The target was the delta subunit of F0F1 ATP synthase from an unclassified Parabacteroides.

Target sequence: MDRGTVSGRYAKALYRYAHKHGQERSVYDSAVALSHSYLQYEALRRTLANPILATEEKEKLIALAAGREVSEVFREFVRLVIRQKREDFLQMICLSYQEIYRAEQKLLQVDIVTAVPVDQATEKAIVKRLEQLTSETVDIRSTVDPSIIGGYILRWDTYRWDASVTSQLRQIKKELKDSIKME

Starting minibinder: MSKSKKEQIEELKANLIAQEKDLQAELYQELVRAADTGSAEIIYRIRAKYEQKFWDAFLDFLDQIIEVLQ

Co-folded model of the target and the binder:
Amino acid sequence: MDRGTVSGRYAKALYRYAHKHGQERSVYDSAVALSHSYLQYEALRRTLANPILATEEKEKLIALAAGREVSEVFREFVRLVIRQKREDFLQMICLSYQEIYRAEQKLLQVDIVTAVPVDQATEKAIVKRLEQLTSETVDIRSTVDPSIIGGYILRWDTYRWDASVTSQLRQIKKELKDSIKME
Amino acid sequence: MSKSKKEQIEELKANLIAQEKDLQAELYQELVRAADTGSAEIIYRIRAKYEQKFWDAFLDFLDQIIEVLQ
């Protein structure tokens, strides 16, 4: 069976159940936290795949990885996934749920990379204008990366706008090499 | 003849790109001059000042796009 299809079905079921109980956002926050934990802790996937680990221990581990405030809807869903022996799909289920949530809530995720932190007033100003342009609720995620030297990088959907100093220097170097070679 | 909305947007994008190139060059020169100080505080202040200039330019660009599209 295609893992994407299985994960999609579980994620849709989770969304409908969470919506029925008014907990769509709480489940979204848990799905984000858990998917992030899979990236930070390599051993998480291996530990959950261990057939010797008791079901109750898997539940506790997933709840800890899903963040501080985990709703009862999410806890019950995790129990179902473990009972159905589908814990190896859990990361994909969380990613699929996030996509469904953003689509249903008309939420546009915008990623920002800067060399120094973006202040809150500037972030709010960006959100206001992007919401006016798109008619969607904008969720900004900021990352600080001094290696870009300065400027910013914006990503949303498949688009990328790169105004970083590092990108500028790379382009200048390329143009000089092309000019020397192509005379 | 009036320019299409698409043409106006492309001109605004080109203007922003040119402005960003100037800011990138200015920031780089300021960082090179400040490197001799060895001061992390001075470097951070330069980066923060120019970060605000980059965002001001971007916000002005968004305001112009909104105006074209209304």
């Amino acid at each position: 069976m295609d893992r994407g299809t299985v994960s999609g079905r579980y994620a849709k079921a989770l969304y409908r159940y969470a919506h029925k109980h008014g907990q769509e956002r709480s489940v979204y926050d848990s799905a984000v936290a858990l998917s992030h934990s899979y990236l930070q802790y390599e051993a998480l996937r291996r530990t959950l795949a261990n057939p010797i680990l008791a079901t109750e221990e898997k539940e506790k581990l997933i709840a800890l990885a899903a963040g501080r405030e985990v709703s009862e809807v999410f806890r019950e869903f995790v129990r179902l996934v473990i009972r159905q022996k589908r814990e190896d799909f859990l990361q994909m289920i969380c990613l699929s749920y996030q996509e469904i949530y953003r689509a249903e809530q008309k939420l546009l995720q915008v990623d920002i990379v800067t060399a120094v932190p973006v202040d809150q007033a500037t972030e709010k100003a960006i959100v206001k204008r992007l919401e006016q342009l798109t008619s969607e609720t904008v969720d900004i995620r900021s990352t600080v990366d001094p290696s870009i030297i300065g400027g910013y990088i914006l990503r949303w959907d498949t688009y990328r706008w790169d105004a970083s100093v590092t990108s500028q220097l790379r382009q200048i170097k390329k143009e000089l090499k092309d000019s020397i070679k192509m005379e | 003849m009036s320019k299409s909305k698409k043409e106006q947007i492309e001109e605004l994008k080109a203007n922003l790109i040119a402005q960003e190139k100037d800011l990138q060059a200015e920031l780089y020169q300021e960082l090179v001059r400040a490197a001799d100080t060895g001061s992390a505080e001075i470097i951070y202040r330069i980066r923060a000042k120019y970060e605000q200039k980059f965002w001001d330019a971007f916000l002005d660009f968004l305001d112009q796009i909104i105006e074209v599209l209304q």

Every structure and outcome described here was a computed prediction, with no laboratory measurement behind it.

The first design combined Glu20Asn, Phe54Tyr and Leu69Ile and was expected to hurt binding. On the binder's first helix, Asn20 lost glutamate's hydrogen bonds to target Tyr152 and Trp161. On the second, Tyr54 added contact with target Gly150, while position 69 stayed peripheral. The binder shifted, drawing its Lys13, Leu16 and Ile17 off target Trp161.

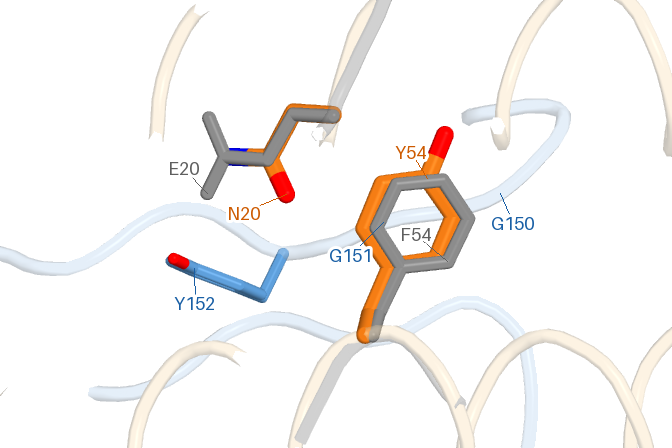
Phe54Tyr and Glu20Asn near target Gly150, Gly151 and Tyr152, with the old binder overlaid on the new pose, old side chains gray, new ones orange and target residues blue. Only one of the repeated predictions is pictured each time, with dashes for its possible hydrogen bonds; some don't hold up in repeat predictions, and the text doesn't count them.

Gln24Ala, Glu51Gln and Trp55Leu were expected to help, and became part of the baseline. Gln51 added hydrogen bonds to target Thr114 and the backbone from Ala115 to Pro117, plausibly because an amide can donate them where a carboxylate cannot. Ala24 gave up a hydrogen bond to target Ala163, and Leu55 covered less than tryptophan had, keeping target Val118, Thr122 and Tyr152. No replacement could be credited alone.

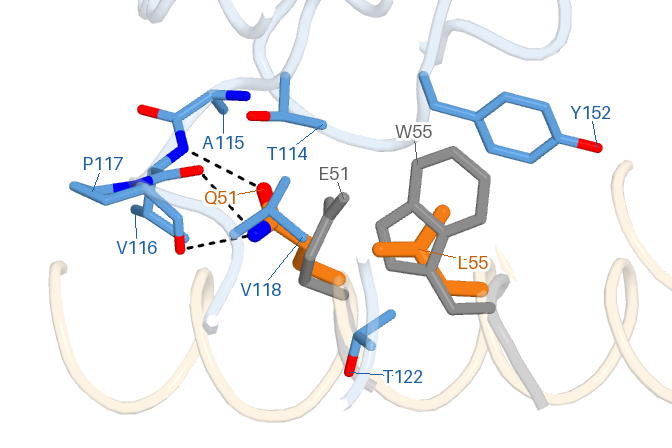
Trp55Leu and Glu51Gln with target Thr114 through Val118, Thr122 and Tyr152.

Pairing Lys21Phe with Leu62Ile was expected to hurt. Although Phe21 reached target Ile172, Ile62 traded target Leu130 for Leu133, and binder Ile66 lost target Arg129. Branching nearer the backbone may have fitted this helical surface less well.

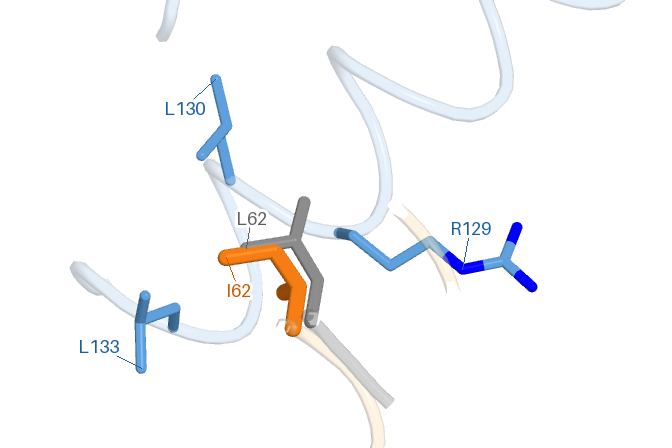
Leu62Ile beside target Arg129, Leu130 and Leu133.

Arg47Phe with Phe61Tyr was also expected to hurt. Position 47 exchanged a hydrogen bond to the backbone of target Pro146 for packing against Ile149, while position 61 stayed against target Trp161. Binder Ala24 lost target Gln168.

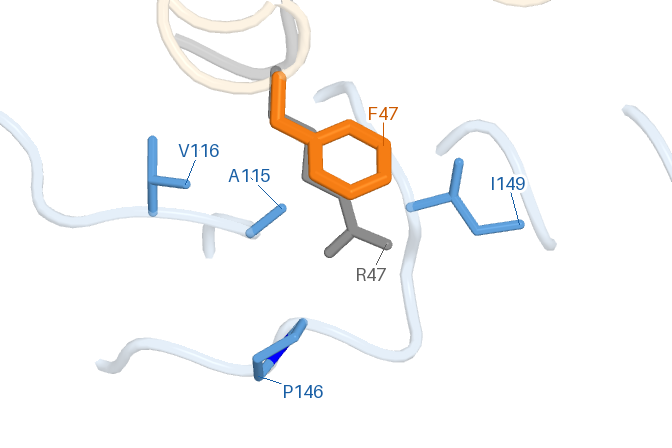
Arg47Phe near target Pro146 and Ile149.

Lys13Phe and Lys21Arg left predicted binding about the same. Phe13 lay against target Trp161 as lysine had, and Arg21 formed a salt bridge with target Glu175. Such pairs can yield little when water competes for the charges.

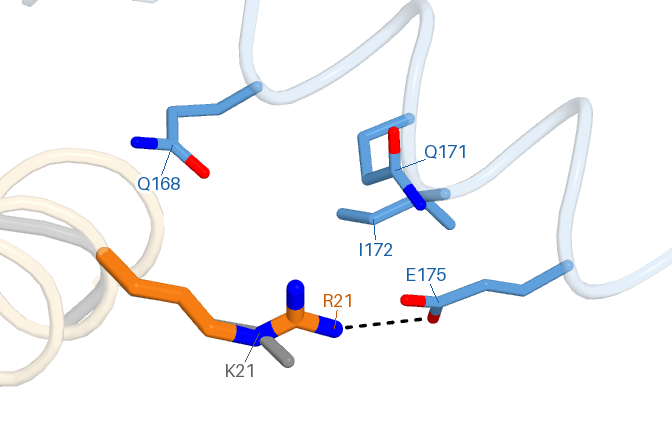
Lys21Arg near target Gln168, Ile172 and Glu175.

Little change was expected from Glu20Gln and Phe54Met. Gln20 preserved the hydrogen bond to target Tyr152, and flexible Met54 covered target Gly151 and Tyr152 as the ring had. Both added target Ala163, without evident benefit.

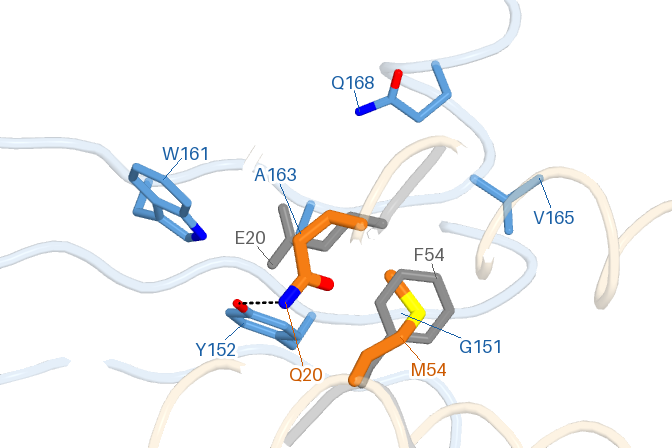
Phe54Met and Glu20Gln near target Gly151, Tyr152 and Ala163.

Tyr28Lys, Phe54Glu and Leu62Arg were expected to hurt badly. The binder could no longer be placed reliably, so its new contacts were unknown. The old side chains had covered target Leu169, Gly151 and Tyr152, and Arg129 and Leu130, respectively. Putting charges on these largely nonpolar patches was a likely cause.

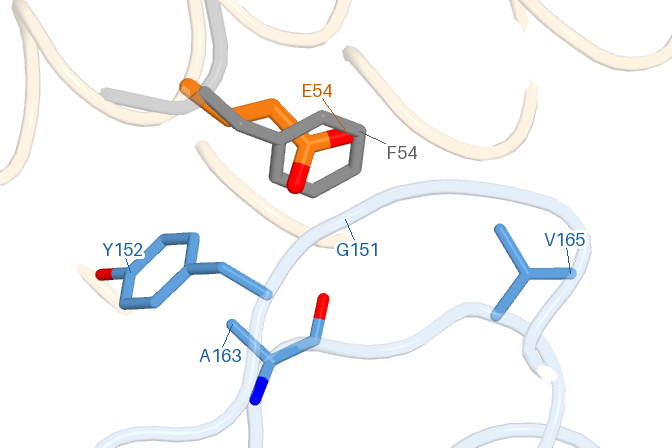
Phe54Glu with target Gly151, Tyr152, Ala163 and Val165.

Leu16Gln, Glu20Met and Leu62Phe were likewise expected to hurt severely. Gln16 left target Trp161 to hydrogen-bond with Tyr152, while Met20 lost its own bond to that tyrosine. Phe62 added target Leu133, but binder Tyr28 lost target Leu169 and binder Gln51 rearranged its backbone bonds. The larger ring may have disturbed the fit.

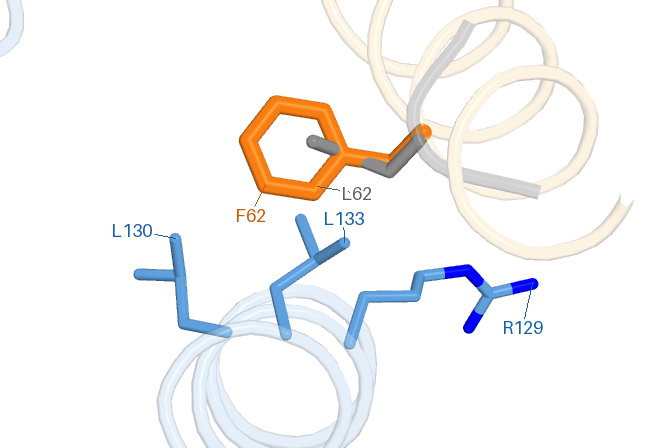
Leu62Phe against target Arg129, Leu130 and Leu133.

The next design, Tyr44Arg, Gln52Lys and Phe54Arg, was expected to hurt greatly. Arg44 only grazed target Val116, which tyrosine had covered, and Lys52 lost the hydrogen bond to target Thr122. Arg54 left target Gly151 and bonded to Ala163 and Gln168, apparently too little compensation.

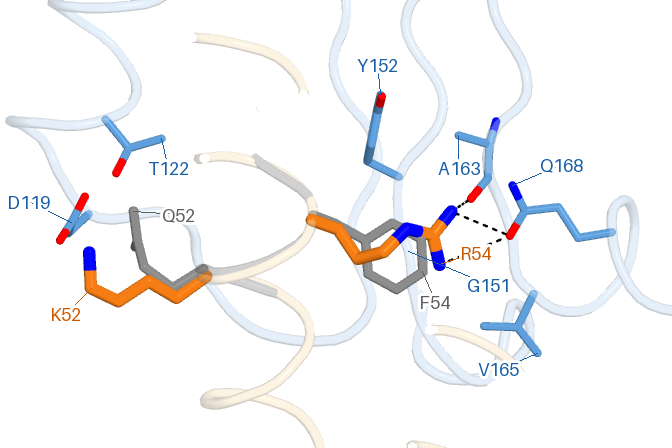
Phe54Arg and Gln52Lys with target Thr122, Gly151, Tyr152, Ala163 and Gln168.

Leu27Ser, Leu55Phe and Leu59Ala were expected to hurt. Phe55 reached further, to target Ile112, Thr114 and Ile126, but Ala59 lost target Ala125 and Ile126, keeping only Arg129. Ser27, like the leucine before it, made only glancing contact. Extra bulk at 55 seemingly could not offset the trimming elsewhere.

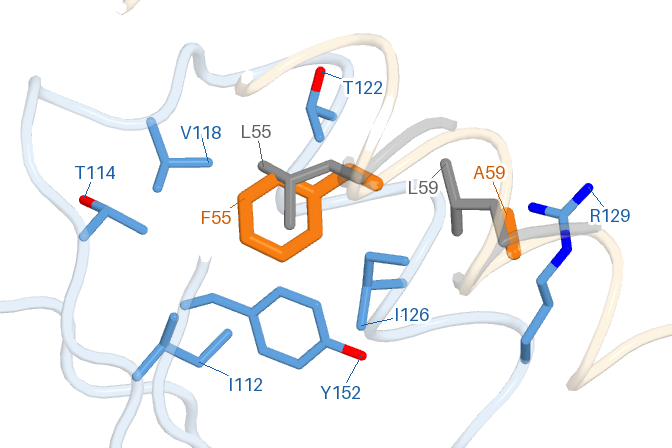
Leu55Phe and Leu59Ala among target Ile112, Thr114, Ile126, Arg129 and Tyr152.

With Leu31Trp and Phe54Asn, no real change was expected. Trp31 settled against target Ile149, which leucine had just brushed, and Asn54 kept target Tyr152 but lost Gly151. Binder Ile17 and Glu20 regained target Trp161, so gains may have balanced losses.

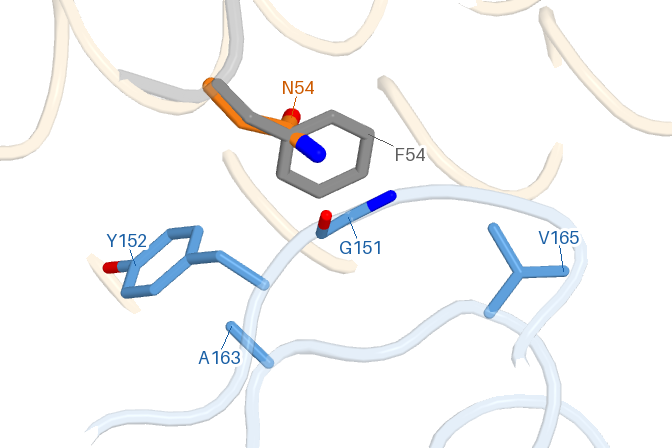
Phe54Asn near target Gly151 and Tyr152.

Leu31Tyr and Arg47Leu were similarly expected to make little difference. Tyr31 found no lasting contact, and Leu47 swapped the hydrogen bond to target Pro146 for packing on Ile149. That bond thus appeared dispensable, and its loss alone was unlikely to explain the earlier result with Phe47.

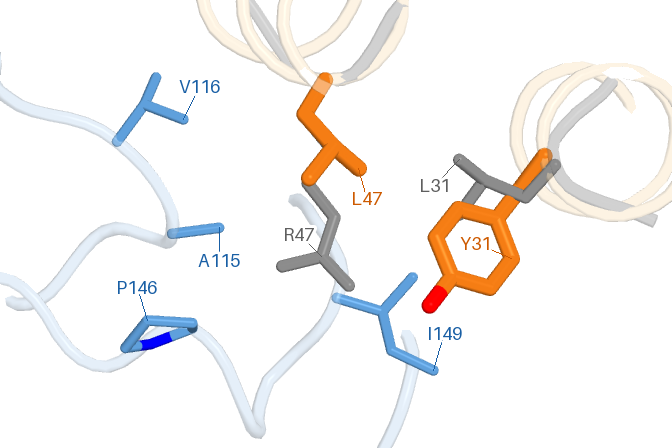
Arg47Leu and Leu31Tyr with target Val116, Pro146 and Ile149.

Glu20Asn together with Tyr28Leu was expected to help, and this design became the baseline. Leu28 touched target Val165 as well as Leu169, an aliphatic side chain on an aliphatic patch. Asn20 gave up target Tyr152 and made a backbone hydrogen bond with target Gln168, which binder Ala24 ceased to touch. Since Asn20 had also appeared in the unfavorable first design, its value probably depended on context, or Leu28 supplied the gain.

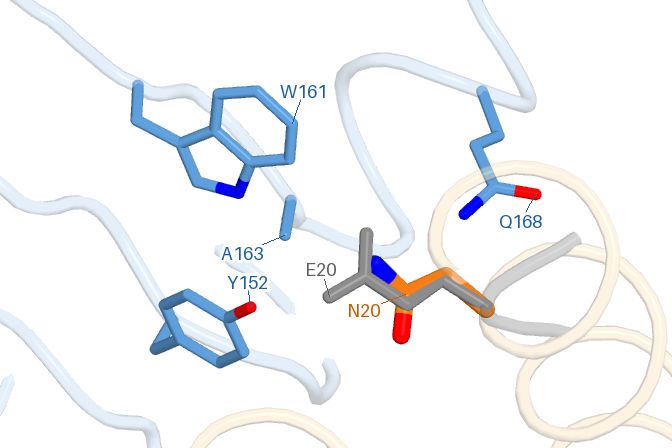
Glu20Asn with target Tyr152, Trp161, Ala163 and Gln168.

Phe54Val, Leu59Phe and Ile66Gln were expected to hurt considerably. Val54 kept phenylalanine's partners and Phe59 added target Thr122, but Gln66 lost target Arg129 and Gln132. Hydrogen bonds from the binder to target Thr114, Thr122 and Gln168 disappeared, suggesting that the altered packing had unsettled both helices.

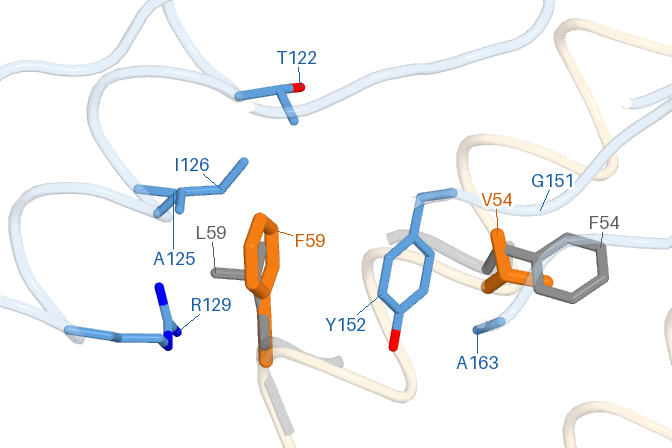
Leu59Phe and Phe54Val with target Thr122, Ile126, Arg129, Gly151 and Tyr152.

Leu27Phe, Gln51His and Leu55Ile were expected to hurt. Phe27 gained firmer contact with target Ile149 and Val165. His51, however, made none of glutamine's hydrogen bonds, perhaps because its rigid ring could not align with the loop, and Ile55 lost target Val118 and Tyr152.

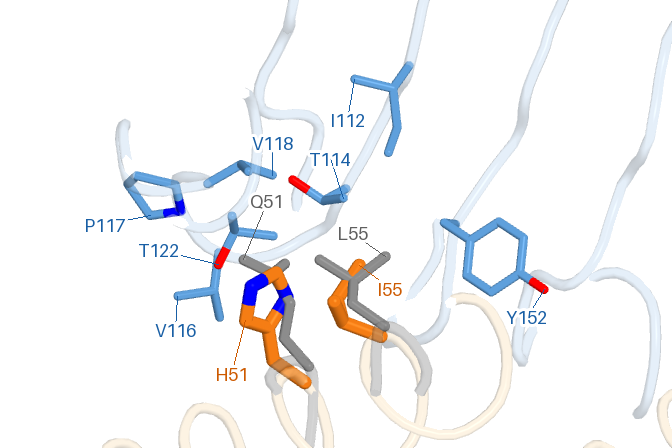
Gln51His and Leu55Ile near target Thr114, Val116, Val118, Thr122 and Tyr152.

Leu28Lys, Tyr44Met and Leu59Val were expected to hurt sharply. Each gave up nonpolar contact with the target: Lys28 lost Leu169, Met44 lost Val116, and Val59 lost Ala125 and Ile126. Valine, like alanine earlier, seemed too short to fill leucine's place.

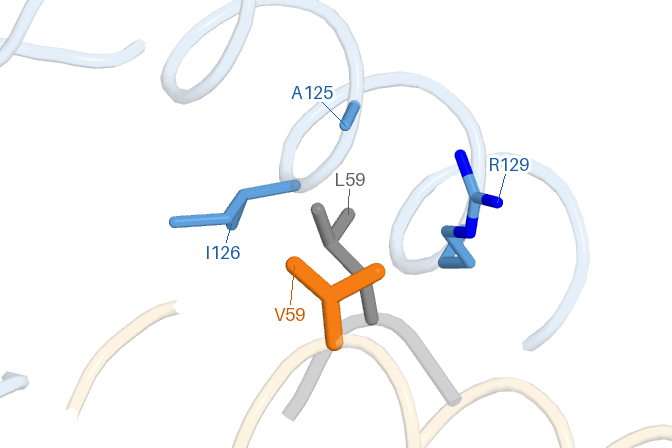
Leu59Val facing target Ala125, Ile126 and Arg129.

Leu28Glu, Tyr44Trp and Leu69Asp were expected to hurt. Trp44 maintained contact with target Val116, and Asp69 lost only a marginal touch on target Leu133. Glu28 left target Val165 and scarcely reached Leu169, making a charge on that hydrophobic patch the likeliest liability.

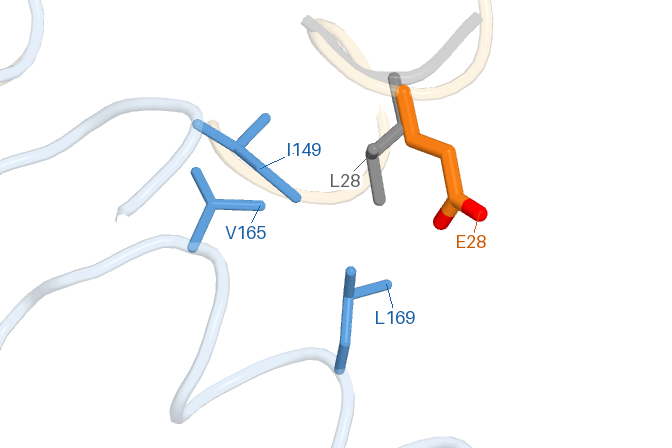
Leu28Glu near target Ile149, Val165 and Leu169.

The best design overall carried Glu20Asn, Gln24Ala, Tyr28Leu, Glu51Gln and Trp55Leu. It had a confidently modelled interface and was predicted to bind better than the starting binder.

Final sequence: MSKSKKEQIEELKANLIAQNKDLAAELLQELVRAADTGSAEIIYRIRAKYQQKFLDAFLDFLDQIIEVLQ

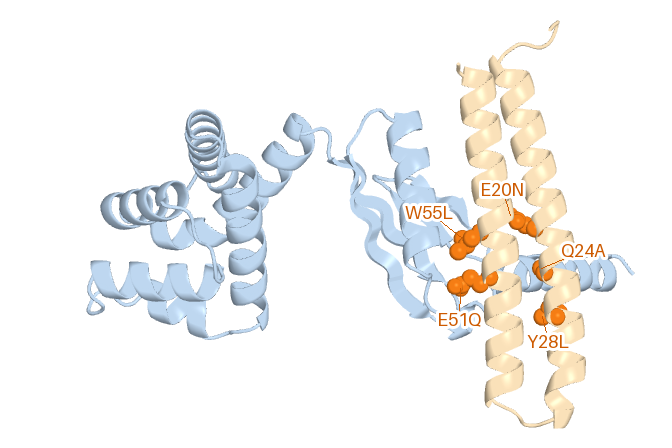
The final complex, with the target pale blue, the binder pale orange and side chains differing from the start as orange spheres.

The predictions favored a closely fitted nonpolar face with a few well-placed polar groups, though grouped replacements made each preference an inference. On the binder's second helix, they favored leucine at 55 against target Val118, Thr122 and Tyr152, at 59 against Ala125, Ile126 and Arg129, and at 62 against Arg129 and Leu130. Binder Tyr44, Phe54 and Ile66 extended this face, as did the untested Phe58. The polar anchors were binder Gln51 at the target's Thr114 to Pro117 segment, Gln52 at Thr122, and the untested Asp63 at Arg129. On the first helix, leucine at 28 suited target Val165 and Leu169, while Leu16 and Ile17 covered target Trp161.

The predictions disfavored charges at binder positions 28, 54 and 62, and both smaller and bulkier substitutes for Leu59. Position 54 tolerated methionine or asparagine in some combinations, but designs with tyrosine or valine there fared worse. Added contacts at binder positions 21 and 31 brought no evident gain.